Substitutions in a minibinder against a Morganellaceae DUF2622 protein

The starting design was a 90-residue, four-helix minibinder that the model could not place on its target with any certainty. That target was a DUF2622 domain-containing protein from Morganellaceae, possibly just one domain of it. All structures and binding changes here were predicted by computer, and none was measured in the lab.

Target: FLMTQYAVRVELYNADYDDYDDLHKKMSGILMNRYVTYGDGSKLDLPNGTYVGNSHLTTEQLRDEVRRISKPLSLTKDASVIVFAISDWAAFLYQSK

Starting design: MSEELVEKVAKLAEEYVEDKDEEKLEELYEEAEEIFGEYLDETEIIIYVDNLVNLYMYIKQFPDNPKLKKEYEKKLEEILKRLEKILEEN

Structure prediction before any mutation:
Amino acid sequence: FLMTQYAVRVELYNADYDDYDDLHKKMSGILMNRYVTYGDGSKLDLPNGTYVGNSHLTTEQLRDEVRRISKPLSLTKDASVIVFAISDWAAFLYQSK
Amino acid sequence: MSEELVEKVAKLAEEYVEDKDEEKLEELYEEAEEIFGEYLDETEIIIYVDNLVNLYMYIKQFPDNPKLKKEYEKKLEEILKRLEKILEEN
């Protein structure tokens, strides 16, 4: 019944900046954000195509939803999607603009 | 009428966040399925419920950051409006 923390990596093929911008917005709609938020409220950007969030979806359900979101944005072949259930993370990141 | 049904689901999500009670979570999913099950599939219902739960958690988690709290409250309003629209257009 507890939410699982996930990290998600997506690669779009033959996609432009607008396609990745759309991806980020749609991923944010399922609370898979391109940034992490620290205790002081600052947002630090994850590496490109990387998302972190919490969900009650199973790993497979989240994978399938991310593939559905990314499919129309990846042109020459379907997007590569991997989902990790994570217990912890550590990073050196730059503040969001 | 749609506002009342959506508010019922939203209230359950808020109560779940406060209590962390497994029975409250089950009640939340049962109500969401009863209200939205004709219009949304299981995955979509889980996503909307997760959005509500996460937003209420974030609002509670950052009480000393009014800018961030206001941002999450705006996102919550947007989700509730989408849910109302789903009921009104079907």

Each candidate was built on the best design so far, called the parent, and compared with it. Substitutions always refer to the binder, and target residues are identified as such.

1. I46->F + I47->N + D50->W + N51->V scored below the parent. These changes along helix 3 added aromatic bulk, removed a negative charge and exchanged polar and nonpolar character at 47 and 51. Neither design had a dependable placement, so no particular contact could be blamed.

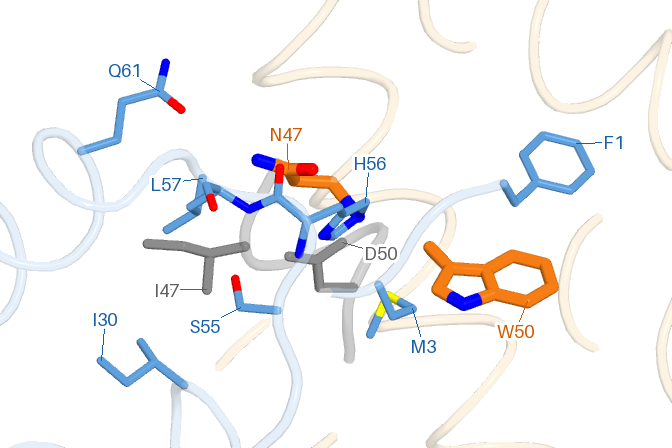
D50->W and I47->N near target F1, M3, I30, S55, H56, L57 and Q61, with old side chains in gray, new ones in orange and target residues in blue. Dashes in these pictures mark polar contacts in a single prediction; the description keeps to bonds found in a majority of the models.

2. E22->R + D50->N + F62->L ranked worse. It reversed a loop charge, neutralized the helix 3 aspartate and removed an aromatic ring from another loop. The binder's position remained uncertain.

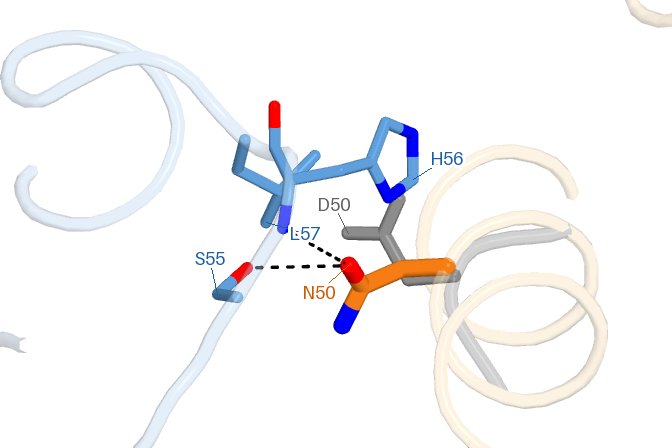
D50->N beside target S55, H56 and L57, with the old binder overlaid on the new pose.

3. Y16->V + N54->M + E71->Q left predicted affinity about the same. A smaller side chain in helix 1, a greasier one in helix 3 and a neutral one in helix 4 still gave no defined interface, and the parent was kept.

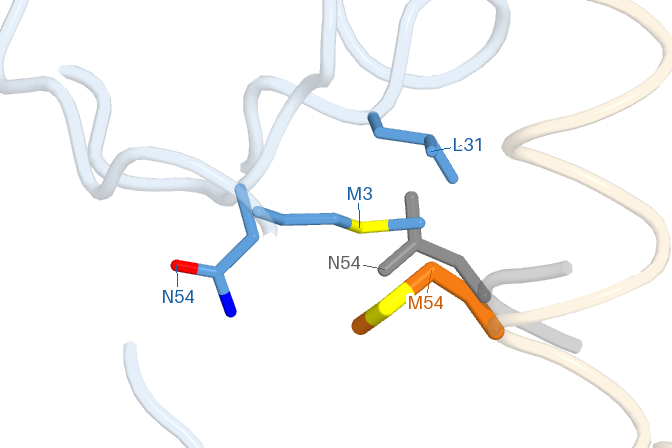
Binder N54->M with target M3, L31 and N54.

4. I47->M + D50->R + Y58->L made a poorer predicted binder. Helix 3 gained a flexible methionine, switched a charge from negative to positive and lost a ring, without settling into a reliable site.

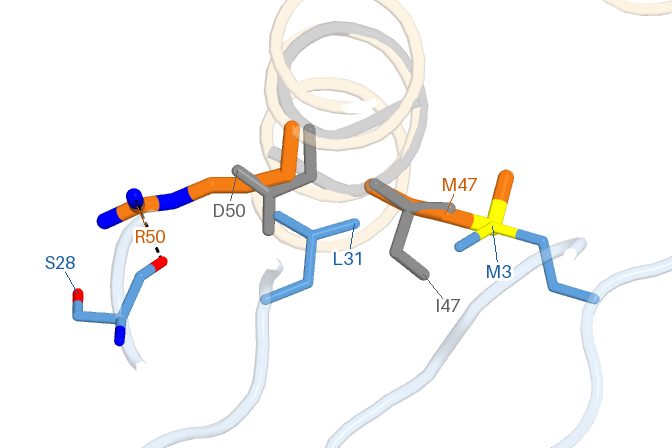
D50->R and I47->M near target M3, S28 and L31, with the old binder superposed on the new pose.

5. Y16->L + N54->Y + M57->I + L68->H was less likely to bind, by the model. A tyrosine left helix 1 and another appeared in helix 3, while helix 4 became more polar. The docking was too uncertain to explain the decline.

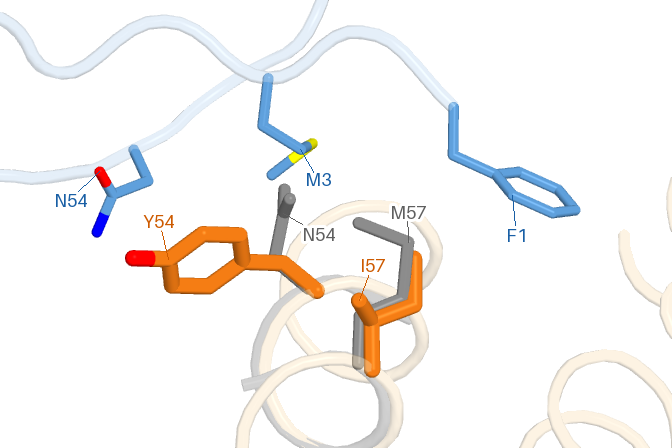
N54->Y and M57->I near target F1, M3 and N54, with the old binder overlaid on the new pose.

6. F62->Y + L68->K + E71->P also scored below the parent. The loop ring gained a hydroxyl, and helix 4 took a lysine and a proline. Proline lacks the backbone NH that a helix uses for hydrogen bonding and may have disturbed the fold, but there were no trustworthy contacts to consult.

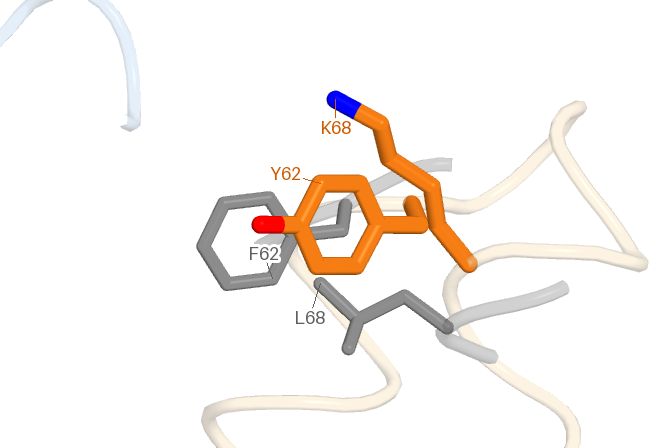
F62->Y and L68->K, with the old binder superposed on the new pose and no target residue close enough to draw.

7. With E22->D + L25->R + D50->N + N65->Q, predicted affinity decreased. Two loop residues changed length, a helix 2 leucine became charged and D50 lost its charge. The model again found no convincing placement.

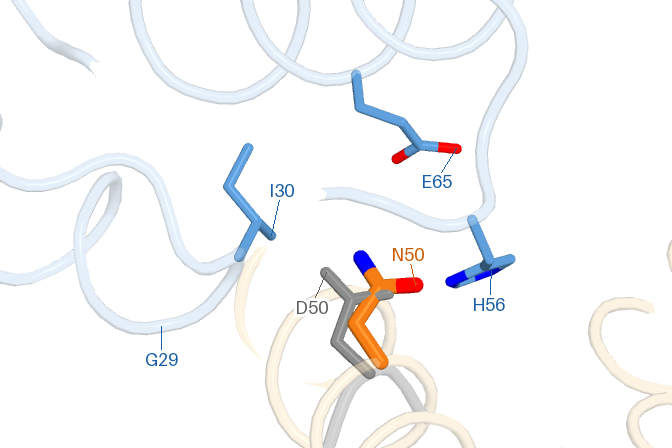
D50->N near target G29, I30, H56 and E65, with the old binder overlaid on the new pose.

8. I47->E + D50->S + F62->Q + K75->R ranked worse. Polar side chains replaced hydrophobic ones in helix 3 and the following loop, and the pose stayed unresolved. Every candidate that replaced D50 had fallen below the starting design, though always with other substitutions alongside.

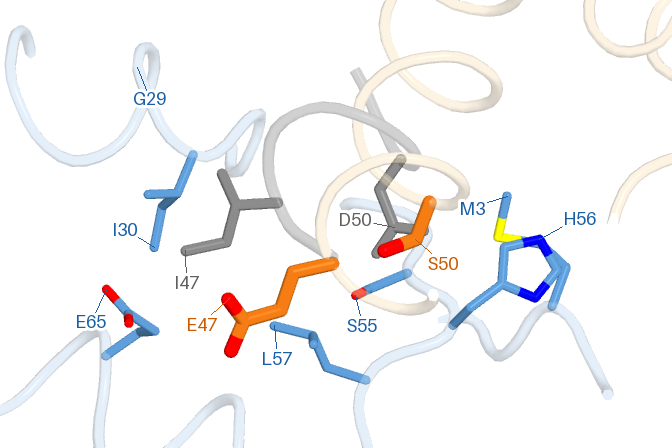
D50->S and I47->E among target M3, G29, I30, S55, H56, L57 and E65.

9. Y29->F + T43->V scored far above the parent and took its place. The binder now had a defined pose. F29 in helix 2 lay against target F1 and H56, and V43 in helix 3 met target L57 and Q61. Each substitution removed a hydroxyl while keeping nearly the same shape. Burying a hydroxyl costs its hydrogen bonds to water, so the less polar pair probably suited these rings and aliphatic surfaces better. Because they arrived together, neither could take the credit alone.

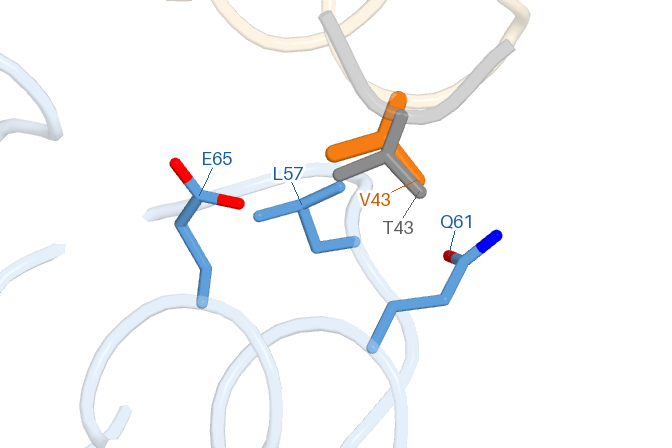
T43->V beside target L57, Q61 and E65.

10. I47->L + N65->D was a poorer predicted binder than this new parent. In helix 3, L47 kept the isoleucine's contacts with target I30 and E65 and added target L57, while binder I46 reached target F1. In the loop, however, D65 lost the asparagine's faint contact with target D40, and binder F62 came away from target T37 and G41. Repulsion between the two aspartates may have displaced the loop, or the differently branched leucine may have shifted the helix.

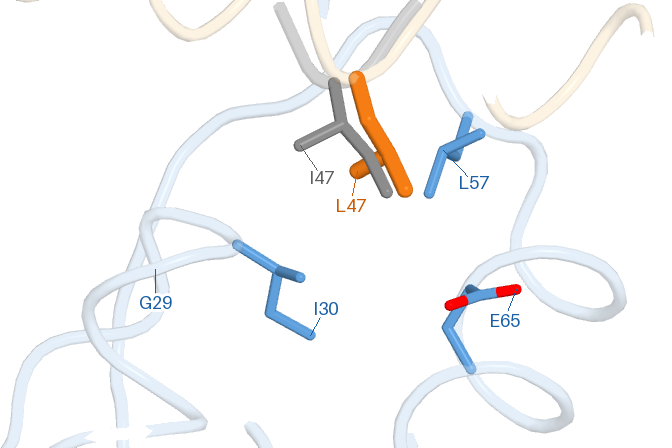
I47->L with target G29, I30, L57 and E65.

11. E22->N + L25->I + F29->Y + N65->L ranked worse. Loop residue 22 lost a marginal contact with target F1, but I25 and Y29 both still rested against target F1 and H56. Y29 even added a hydrogen bond to that histidine, and L65 made firmer contact with target D40. These contacts did not explain the decline, and the extra hydrogen bond was no guarantee of a better prediction.

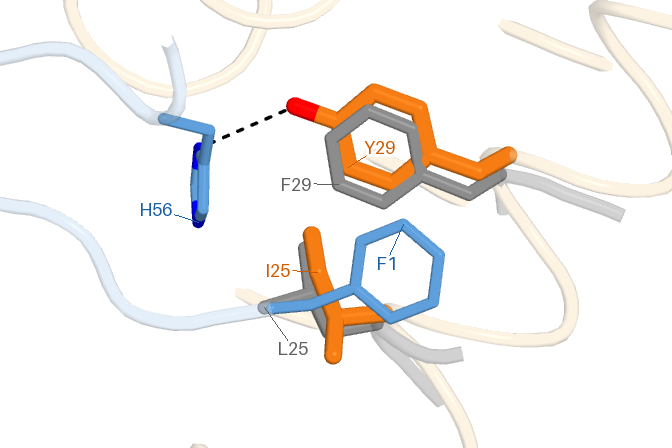
F29->Y and L25->I beside target F1 and H56.

12. L25->P + F62->Y + K74->E increased predicted affinity and became the parent. P25, early in helix 2 where proline is more easily tolerated, kept contact with target F1 but gave up target H56. Binder Y16 now leaned on that histidine and hydrogen-bonded to it, perhaps using room the leucine had left. Y62 covered target T37, G39 and G41 as phenylalanine had, and position 74 in helix 4 had no lasting target contact either way. Binder N54 also gained a hydrogen bond to the backbone of target N54, while V43 lost target L57. The benefit may therefore have come through neighbors of the substituted residues.

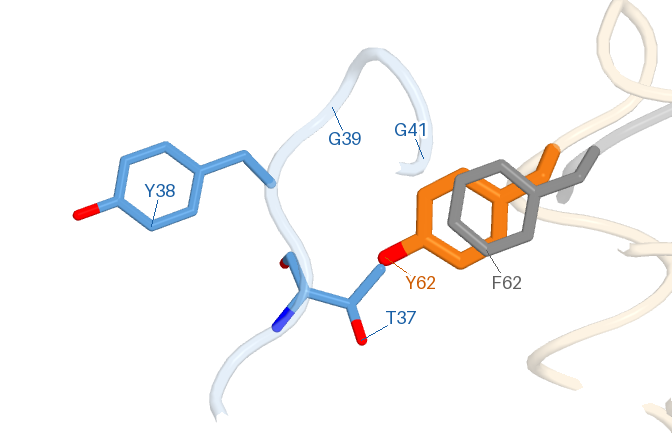
F62->Y against target T37, Y38, G39 and G41.

13. N54->T + Y58->F + Y72->G scored far below the parent. In helix 3, T54 still touched target L31 but lost the hydrogen bond to the backbone of target N54, plausibly because threonine has less reach. The light contacts of Y58 with target N33 and of Y72 with target T37 and K43 disappeared, as did that of binder F29 with target F1. Glycine may also have loosened helix 4.

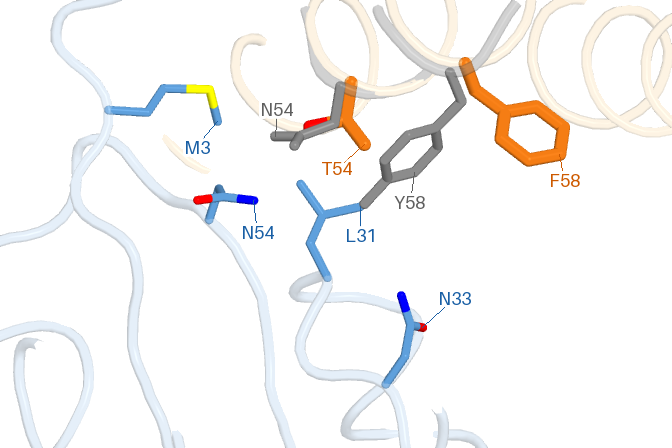
Binder N54->T and Y58->F with target M3, L31, N33 and N54.

14. I46->T + Y58->F + I79->V ranked about level with the parent, which stayed. Threonine, branched like isoleucine, preserved the helix 3 contacts with target H56 and L57. F58 again lost the glancing contact with target N33, and position 79 in helix 4 remained off the interface. This suggested that the large drop in candidate 13 owed more to position 54 or 72 than to 58.

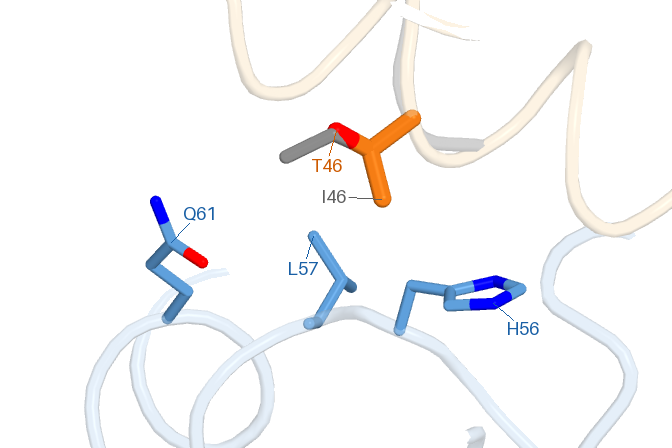
I46->T near target H56, L57 and Q61.

15. F29->M + I46->R + Y62->I was far less likely to bind, by the model. The binder no longer had a reliable placement at all. The parent had used F29 against target F1 and H56, I46 against target H56 and L57, and Y62 against the stretch from target T37 to G41. Removing both rings and putting a long, charged side chain beside a leucine probably disrupted several supports at once.

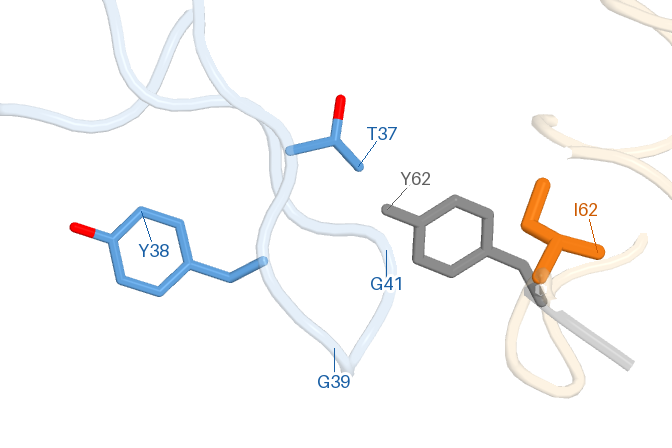
Y62->I near target T37, Y38, G39 and G41, with the variant overlaid on the earlier design's pose.

16. D19->T + I59->K + K69->M + L80->K scored above the parent and was carried forward. These positions, in the first loop and helices 3 and 4, made no persistent target contact before or after. The substitutions made the binder's net charge less negative and may have altered its internal packing, but the contacts offered no explanation for the gain.

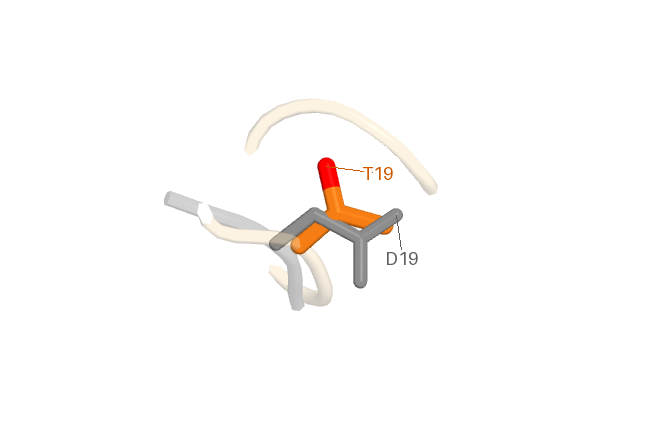
D19->T, with no target residue near enough to be shown.

17. With E42->S + V43->N + N51->Y, all in helix 3, predicted affinity decreased sharply. S42 lost a slight contact with target Q61. V43 had nestled against target Q61 and E65, whereas N43 touched target L57 and hydrogen-bonded to Q61. Y51 retained both the contact with target L31 and a bond to the backbone of target G29. Elsewhere, binder D50 gained contact with target H56, and binder N54 a further bond to target N54. The added bonds evidently did not compensate for burying a polar amide at 43 or fitting a large ring at 51, if those were the costs.

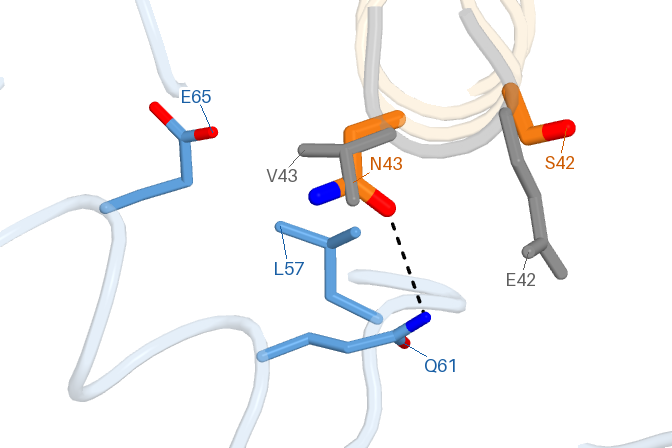
V43->N and E42->S beside target L57, Q61 and E65.

18. E26->F + N51->T + N54->L + K75->M ranked worse. F26 in helix 2 only grazed target F1, which the glutamate had contacted well. T51 and L54 lost the asparagines' hydrogen bonds to the backbone of target G29 and N54, and T51 scarcely reached target L31. L54 and binder D50 gained contact with target M3, and M75 removed a positive charge close to target K43. However, binder M57 left target M3, L68 left target G41, and Y62 lost a bond to the backbone of target T37. The lost backbone bonds probably mattered more than the relief of charge repulsion.

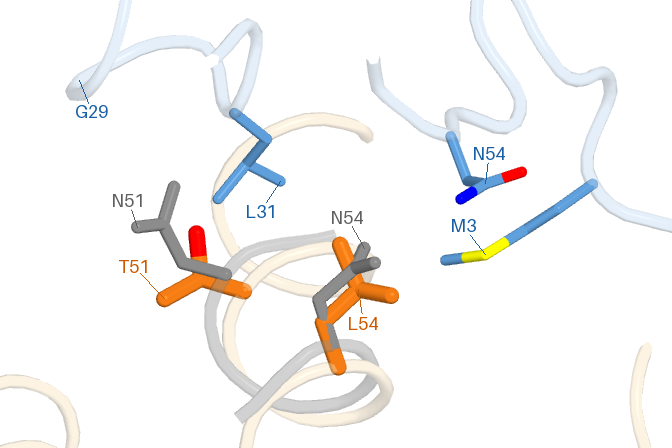
N54->L and N51->T with target M3, G29, L31 and N54.

19. F29->Y + I46->K + N51->F + N54->V was a far poorer predicted binder. Y29 again hydrogen-bonded to target H56, while binder Y16 lost both its bond and its packing there, hinting at competition for the histidine. K46 left target H56, kept L57 and bonded to Q61. F51 and V54 still touched target L31, but neither side chain could make the asparagines' bonds to the target backbone. V54 and binder D50 picked up target M3 as binder M57 lost it, and D50 also met target H56. As in candidate 18, nonpolar contact seemed a poor substitute for those bonds.

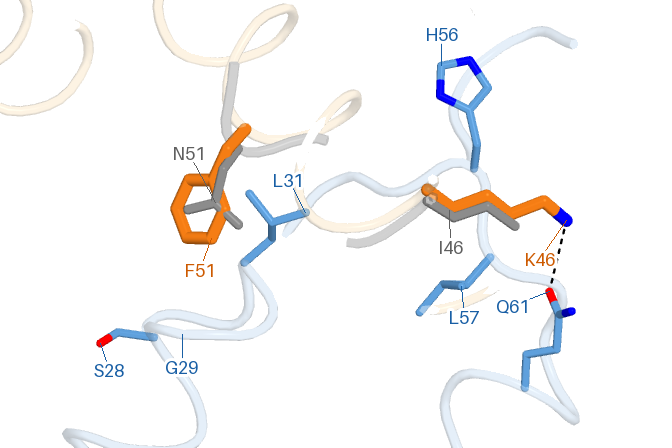
I46->K and N51->F near target S28, G29, L31, H56, L57 and Q61.

The best design overall was candidate 16, which ranked far better than the start and had a confidently predicted interface. It carried D19->T + L25->P + Y29->F + T43->V + I59->K + F62->Y + K69->M + K74->E + L80->K.

Final design: MSEELVEKVAKLAEEYVETKDEEKPEELFEEAEEIFGEYLDEVEIIIYVDNLVNLYMYKKQYPDNPKLMKEYEEKLEEIKKRLEKILEEN

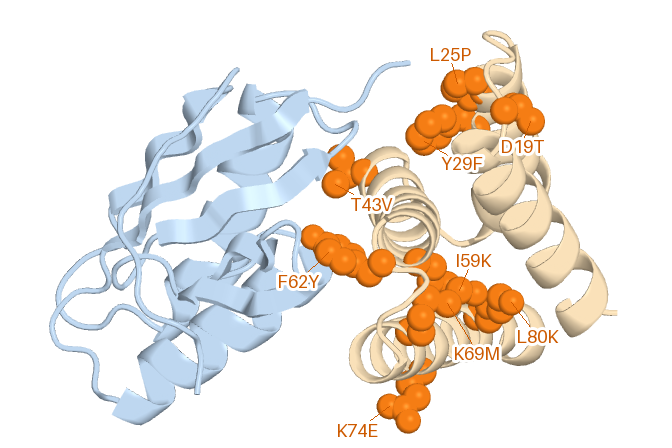
The whole final complex, with the target in pale blue, the binder in pale orange and side chains that differ from the start as orange spheres.

For this target, the predictions favored a binder that enclosed target F1 and H56. Binder F29 contacted both, P25 and E26 flanked F1, and Y16 hydrogen-bonded to H56 and the F1 backbone. Along helix 3, they favored compact, mostly nonpolar side chains at 43, 46 and 47, facing target I30, H56, L57, Q61 and E65, with threonine tolerated at 46. Binder V53 and M57 covered target M3.

Between these patches, the favored design used short polar side chains. Binder D50 hydrogen-bonded to target S55 and H56, and binder N51 and N54 bonded to the backbone of target G29 and N54 while bordering L31. At the far edge, an aromatic residue at 62 suited the glycine-rich target turn, with Y62 also bonding to the backbone of target T37 and Y38. Binder L68 touched target G41, and E71 formed a salt bridge with target K43, although binder K75 remained near that same positive charge.

The predictions disfavored candidates that replaced the asparagines at 51 and 54 once the pose was established, restored the hydroxyl at 29, or put an amide at 43, a long positive side chain at 46 or an acid at 65 near target D40. Each of these came with other substitutions, so they are patterns to avoid rather than isolated effects.